# Minibinder mutations at the PqqD interface

The target was pyrroloquinoline quinone biosynthesis protein PqqD from Actinomycetes.

Target sequence: MSDQVPVLAPCEVPRRVLGIRIRRSGQDVLLGFEDNALLLEGAGALIYRAVDGTRSVGVLARLLAHEYGIEEEEALADVSDFLADLTAQKIIEFSP

Starting minibinder sequence: GEEEEEGPASPEEAEFERAILDFVRMLKEGPSPSESLRRIYRKYPNRTMSFSRDGLEITVNGQPIPAEESAEFHRAFLEFLNQ

Predicted complex (target, then binder):
Amino acid sequence: MSDQVPVLAPCEVPRRVLGIRIRRSGQDVLLGFEDNALLLEGAGALIYRAVDGTRSVGVLARLLAHEYGIEEEEALADVSDFLADLTAQKIIEFSP
Amino acid sequence: GEEEEEGPASPEEAEFERAILDFVRMLKEGPSPSESLRRIYRKYPNRTMSFSRDGLEITVNGQPIPAEESAEFHRAFLEFLNQ
């Protein structure tokens, strides 16, 4: 358990930050910003593709759990960790 | 199309992003320079790869993979860009 990673409430809804360049290649997503790019594959790509400003963290966790056959509690932790990482990089944000 | 693009990109940004996708395609499908790179690539299926002109970093659930494995990708990517 990560002591320093905030736990996201399942009802919170993430959205994509404007200005991020998005390239899709099959199921993968390449995000371009400034002098950097982030390639999302597998679970990360699945989660990011599902972020549309209407799906809650809880819905995202259910999608992950279903796709990978893991428990919803584990999926919620994984989604929370992933979204926190993307938030720190200013790739996604949460509406107040 | 095979690729979707959202948001504006300079020619330099577009070229860099395309080079990244070419590098990844090589790792997945092409003749890899070493089986070691392909093995490490497959070891971390839930990875996130962060690219810059200074190299790349690989994370799983926000945590970097072991430094020696990451360094191998870092060198391979920079070498790919120099071609």

All structures were predicted, and every binding outcome was computed from them rather than measured.

## E5A and M49R

In the starting binder, the first template, Glu5 on strand 1 formed a salt bridge with target Arg23. Met49 on strand 2 lay against target Leu39 and shared a backbone hydrogen bond with it. The variant with E5A and M49R ranked worse.

Ala5 lost the salt bridge. Arg49 kept the backbone bond but exchanged its hydrophobic contact for a salt bridge with target Glu41. Either loss could have outweighed the new charge pair.

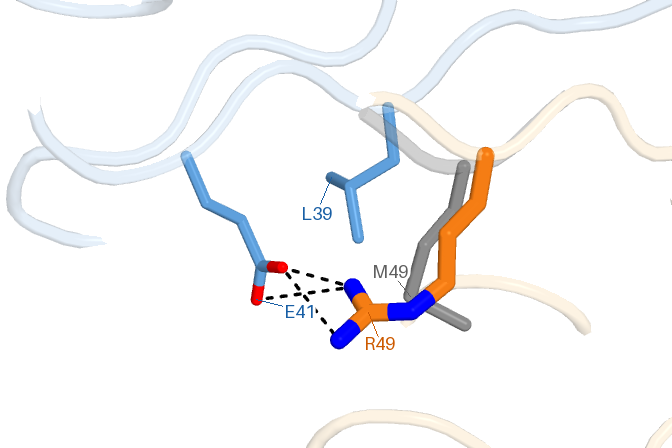
Binder mutation M49R, with the old side chain in gray, the new one in orange and target Leu39 and Glu41 in blue. Dashes in these pictures mark polar contacts in a single prediction; the text counts only contacts that most of the models share.

## F16N and V24Y

On binder helix 1, Phe16 grazed target Asp35, and Val24 rested on target Leu39. Together, F16N and V24Y were predicted to destabilize the complex.

The variant could not be placed reliably on the target, so its contacts offered no explanation. Tyrosine may have been too bulky beside Leu39, or asparagine may have weakened the helix.

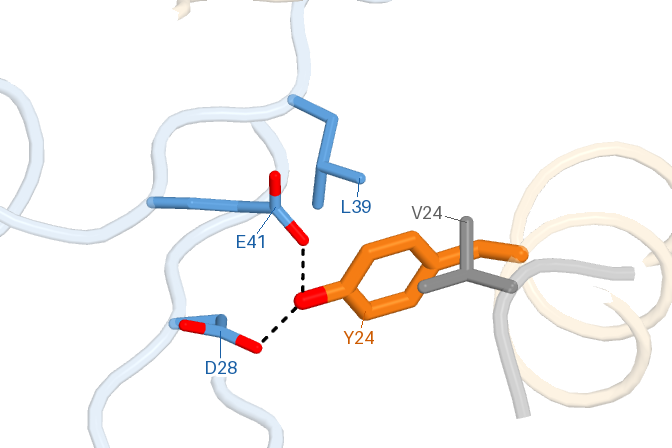
Binder mutation V24Y with target Asp28, Leu39 and Glu41.

## T48I and E69D

Thr48 on binder strand 2 touched target Leu38, while Glu69 on helix 3 had no consistent target contact. With T48I and E69D, predicted affinity increased, and this variant became the template.

Ile48 reached target Leu40 and Phe82 as well as Leu38, and Asp69 stayed out of the interface. A nonpolar side chain plausibly suited this hydrophobic patch, although the paired change could not establish which mutation helped.

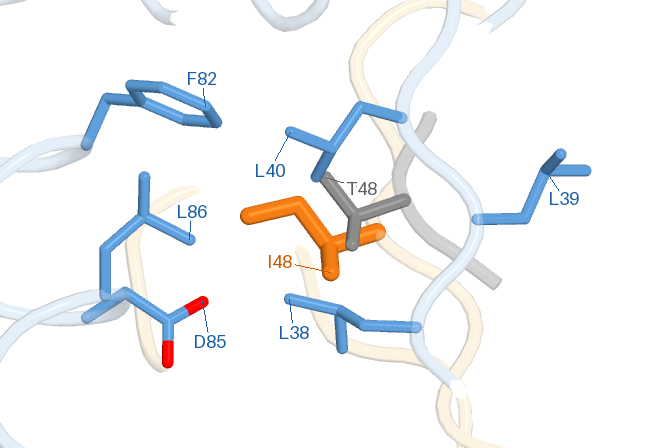
Binder mutation T48I among target residues including Leu38, Leu40 and Phe82.

## E2D and T59R

Binder Glu2, in the N-terminal loop, brushed target Arg24, and Thr59 on strand 3 had no regular partner on the target. The variant carrying E2D and T59R ranked about the same as the template and was not kept.

Asp2 made only glancing contact with target Arg24 and Ser25. Arg59 gained a salt bridge with target Asp85, perhaps worth little because water competes for exposed charges.

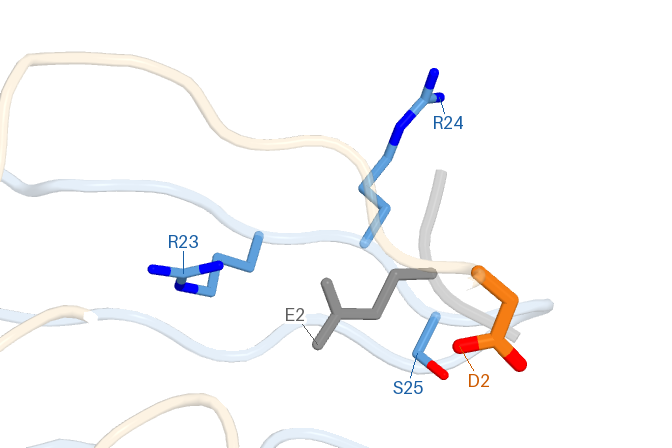
Binder mutation E2D with target Arg23, Arg24 and Ser25.

## E13L and I48E

Glu13 on binder helix 1 lay against target Arg21 in a salt bridge, and Ile48 covered the target's Leu38, Leu40 and Phe82. E13L and I48E made the design less likely to bind, by the model.

Leu13 only skimmed target Arg21 and Glu34. Glu48 lost the hydrophobic contacts and put a negative charge near target Asp85. Lost attraction at one site and repulsion at the other could both have contributed.

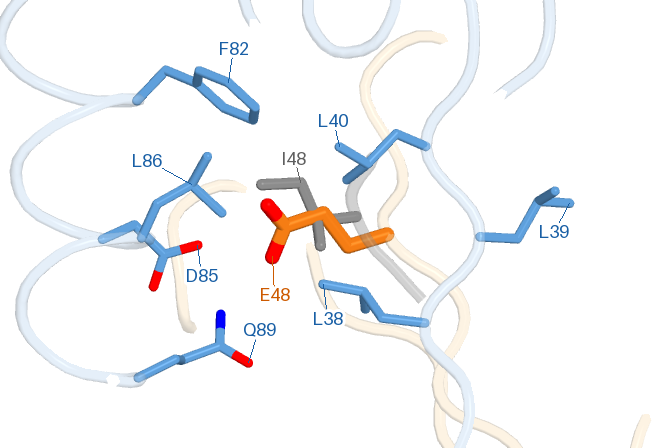
Binder mutation I48E with target residues including Leu38, Leu40, Phe82 and Asp85.

## E6D and F16V

Glu6 on binder strand 1 held target Ile22 through both packing and a backbone hydrogen bond, whereas binder Phe16 scarcely reached target Asp35. Predicted affinity decreased sharply with E6D and F16V.

Asp6 lost the backbone bond and nearly all contact with Ile22, and Val16 made no lasting target contact. Aspartate is short and a poor strand former, so it may have disrupted the pairing between binder and target strands. Removing the ring of Phe16 may also have mattered.

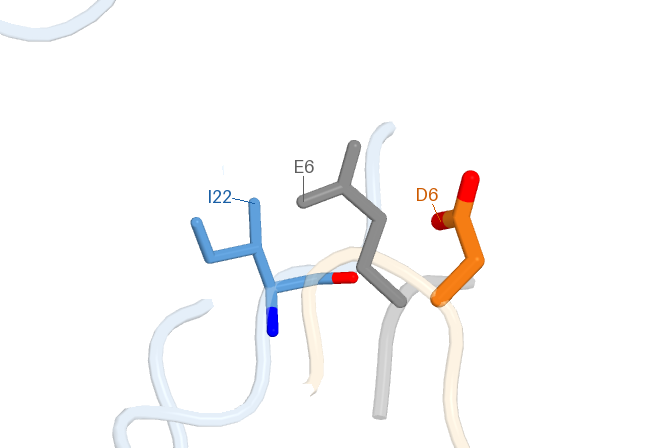
Binder mutation E6D beside target Ile22.

## E2R and M49W

E2R reversed the charge of a binder residue that only grazed target Arg24, and M49W enlarged the one paired with target Leu39. The variant ranked far worse.

Arg2 had no stable target contact. Trp49 retained both interactions with Leu39 and added packing and a hydrogen bond to target Glu41, which binder Tyr41 now also leaned on. These added contacts did not explain the result. Strain from the large ring, or a positive charge near the target's arginines, were possible causes.

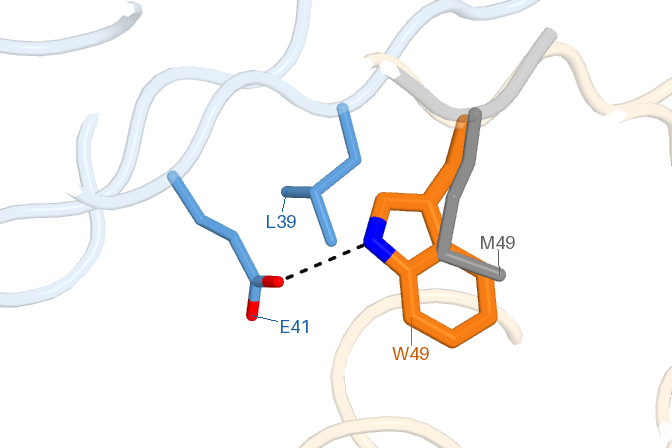
Binder mutation M49W with target Leu39 and Glu41.

## A14E and F51I

Ala14 on binder helix 1 lightly touched target Arg23, and Phe51 on strand 2 shared a backbone hydrogen bond with target Ala37. The combination of A14E and F51I was expected to reduce affinity greatly.

The contacts gave little clue why. Glu14 remained marginal to Arg23, Ile51 kept the backbone bond, and binder Glu6 gained contact with target Gly19. The phenylalanine ring or the small alanine may have supported the binder's own fold.

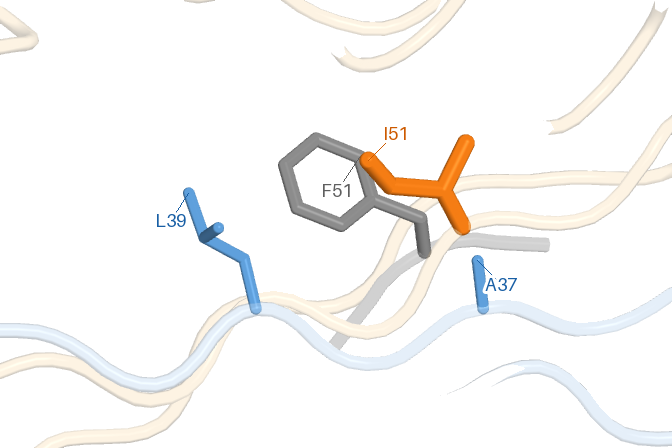
Binder mutation F51I with target Ala37 and Leu39.

## I48T

I48T restored the original binder residue where Ile48 met target Leu38, Leu40 and Phe82, leaving Asp69 in place. Predicted affinity was essentially unchanged, and the template kept Ile48.

Thr48 touched only Leu38. Isoleucine's extra contacts therefore seemed to be worth little alone, and the earlier gain from T48I with E69D could not be assigned simply to them.

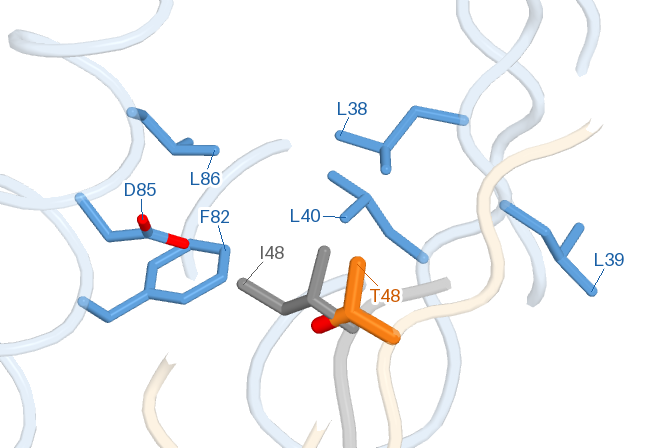
Binder mutation I48T with target residues including Leu38, Leu40 and Phe82.

## I48Y

I48Y put an aromatic ring in place of binder Ile48 at the same hydrophobic patch. This mutation was predicted to destabilize the complex.

Tyr48 contacted target Leu38 but neither Leu40 nor Phe82. Threonine had lost the same contacts without penalty, so shape was the likelier cause. The site appeared to prefer compact, beta-branched side chains, which also suit a strand.

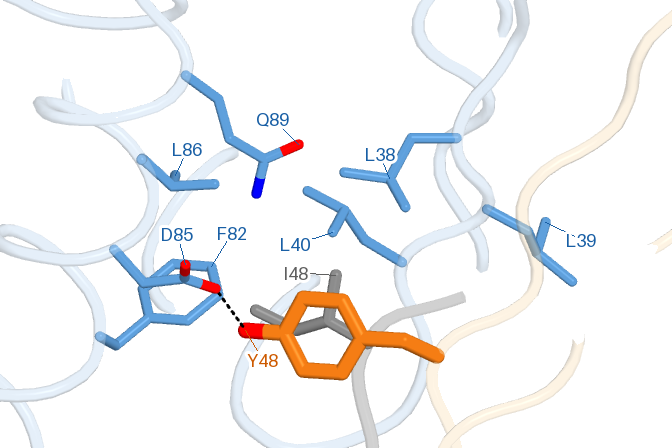
Binder mutation I48Y amid target residues including Leu38, Leu40, Phe82 and Gln89.

## S52L

Ser52 on binder strand 2 made faint contact with target Asp35 and Asn36. By the model, S52L left the design less likely to bind.

Leu52 settled against Asn36, and binder Phe51 gained packing with target Ala37. Despite the added contact, a large nonpolar group was probably a poor match for this polar target loop, whose side chains favor water or hydrogen-bonding partners.

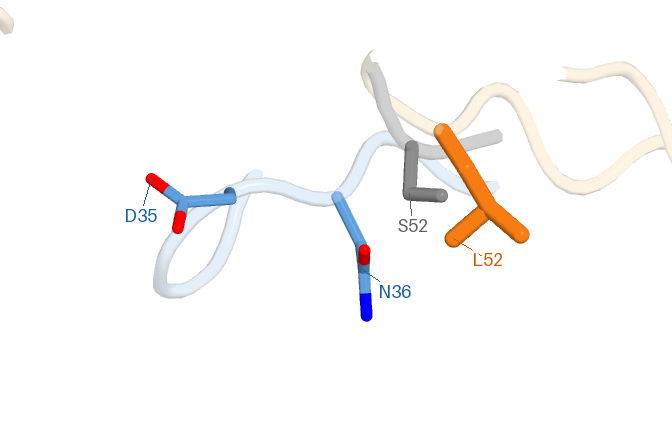
Binder mutation S52L beside target Asp35 and Asn36.

## K28R

Lys28 on binder helix 1 formed salt bridges with target Asp28 and Glu41. K28R was expected to enhance affinity and was carried into the template.

Arg28 kept both bridges, and its broad guanidinium group may have engaged the two carboxylates more effectively. Shifts elsewhere could also have contributed: binder Ser50 gained a hydrogen bond to target Asn36, and binder Phe51 met target Leu39. Binder Glu13 and Glu17 lost packing against target Arg21 and Arg23, respectively.

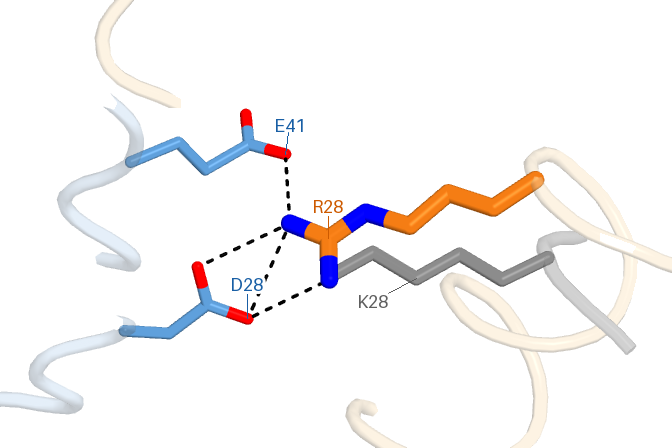
Binder mutation K28R with target Asp28 and Glu41.

## E17Q and G62R

Glu17 on binder helix 1 formed salt bridges with target Arg21 and Arg23 and touched Leu30. In a binder loop, the backbone of Gly62 hydrogen-bonded to target Asp85. E17Q with G62R left predicted stability about the same, so the template stood.

Gln17 lost the bridges but lay against Arg23 and Leu30, and Arg62 replaced the hydrogen bond with packing against Asp85. Binder Ala9 and Glu13 also gained packing with Arg21. The new contacts may have offset the lost polar interactions.

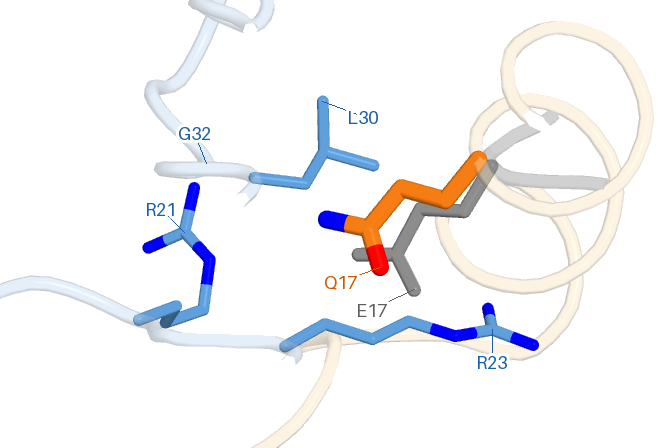
Binder mutation E17Q with target Arg21, Arg23, Leu30 and Gly32.

## E2P and S50A

In this template, binder Glu2 had no persistent target contact, and Ser50 on strand 2 hydrogen-bonded to target Asn36. The variant with E2P and S50A ranked roughly level and was not adopted.

Ala50 lost that bond and only brushed target Ala37 and Leu38. Possibly in compensation, Pro2 formed a backbone hydrogen bond with target Gly26, binder Glu5 made a salt bridge with target Arg23, and binder Ala9 and Glu13 closed against target Arg21.

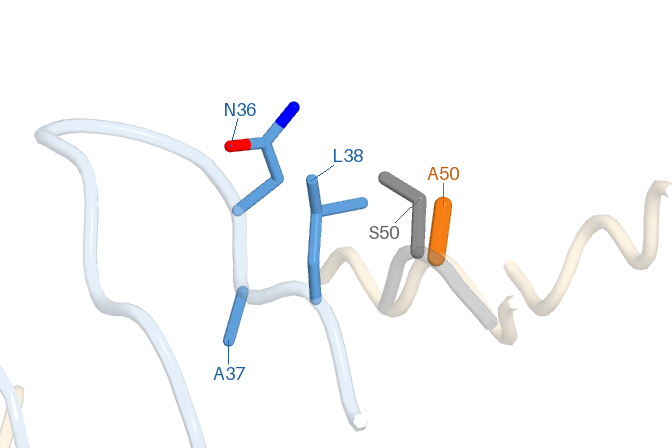
Binder mutation S50A with target Asn36, Ala37 and Leu38.

## R28M and N46D

Binder Arg28 bridged target Asp28 and Glu41, while Asn46 in a binder loop skimmed target Phe82 and Asp85. R28M and N46D together decreased predicted affinity.

Met28 had no steady partner, and Asp46 just reached target Ala43. Binder Glu13 and Glu17 regained packing with the target arginines, but binder Leu21, Ser50 and Phe51 lost contacts with target Ser25, Asn36 and Leu39, respectively. Losing both salt bridges was a likely cause, though the added negative charge near an acidic surface may have shared the blame.

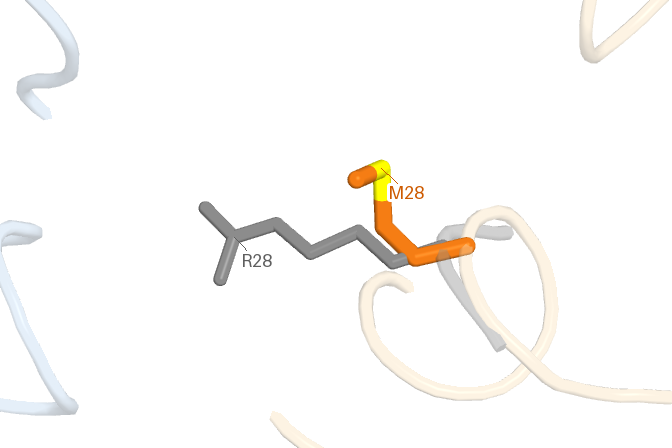
Binder mutation R28M, with the old binder overlaid on the new pose and no target residue near enough to draw.

## M49Y and S50Y

On the template's strand 2, Met49 shared a backbone hydrogen bond with target Leu39, and Ser50 bonded to target Asn36. M49Y and S50Y were predicted to destabilize the complex severely.

Tyr49 kept the backbone bond, touched target Leu39 and Glu41, and hydrogen-bonded to the latter. Tyr50 traded its hydrogen bond for packing against target Phe33, Asn36 and Leu38. The contacts did not account for so large a loss, particularly as the Ala50 variant had tolerated losing that bond. Two bulky rings may have strained the strand pairing.

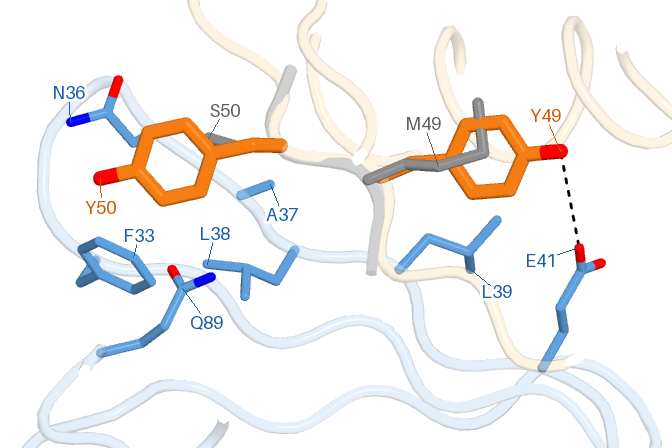
Binder mutations M49Y and S50Y with target residues including Phe33, Asn36, Leu38, Leu39 and Glu41.

## E5V and T59L

In the template, Glu5 only grazed target Ile22, and Thr59 hydrogen-bonded to target Gln89. With E5V and T59L, the variant ranked better and became the new template.

Val5 rested against target Arg23, while Leu59 kept only slight contact with Gln89. Binder Ala9, Glu13 and Glu17 all gained packing with target Arg21. Valine favors strands and may have steadied strand 1, but neither mutation was tested alone.

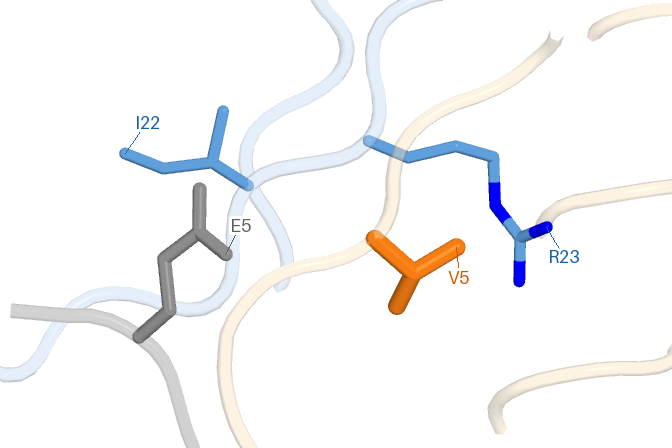
Binder mutation E5V with target Ile22 and Arg23, the old binder overlaid on the new pose.

## The final design and what the predictions favor

The best design carried E5V, K28R, T48I, T59L and E69D. It ranked far better than the start, and its interface was predicted with confidence.

Final sequence: GEEEVEGPASPEEAEFERAILDFVRMLREGPSPSESLRRIYRKYPNRIMSFSRDGLEILVNGQPIPAEDSAEFHRAFLEFLNQ

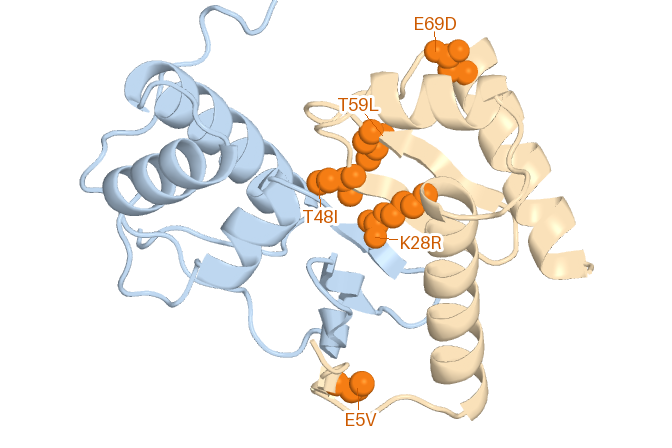
The whole final complex, with the target in pale blue, the binder in pale orange and side chains that differ from the start as orange spheres.

The predictions favor a binder that pairs with two target strands. The backbones of binder Glu4 and Glu6 bonded to target Arg24 and Ile22, and those of binder Met49 and Phe51 to target Leu39 and Ala37. Nonpolar Ile20, Leu21 and Val24 on helix 1 covered target Leu30 and Leu39.

Complementary charges surrounded this core. Binder Glu13 and Glu17 faced the target's Arg21 and Arg23 patch, although a variant with Gln17 was tolerated. Target Asp28 and Glu41 favor a positive residue at binder position 28, where arginine gave the only predicted gain traced to a single mutation.

Along the binder's strands, the predictions favor isoleucine or threonine at 48, methionine at 49, a small residue at 50, serine over leucine at 52, and Val5 together with Leu59. They disfavor tyrosine at 48 and, on the evidence of paired mutations only, glutamate at 48, arginine or large rings at 49, and replacement of Glu6, Phe16, Val24 or Phe51. Bulk added merely to gain contacts is best avoided, since several variants touched more of the target and still ranked worse.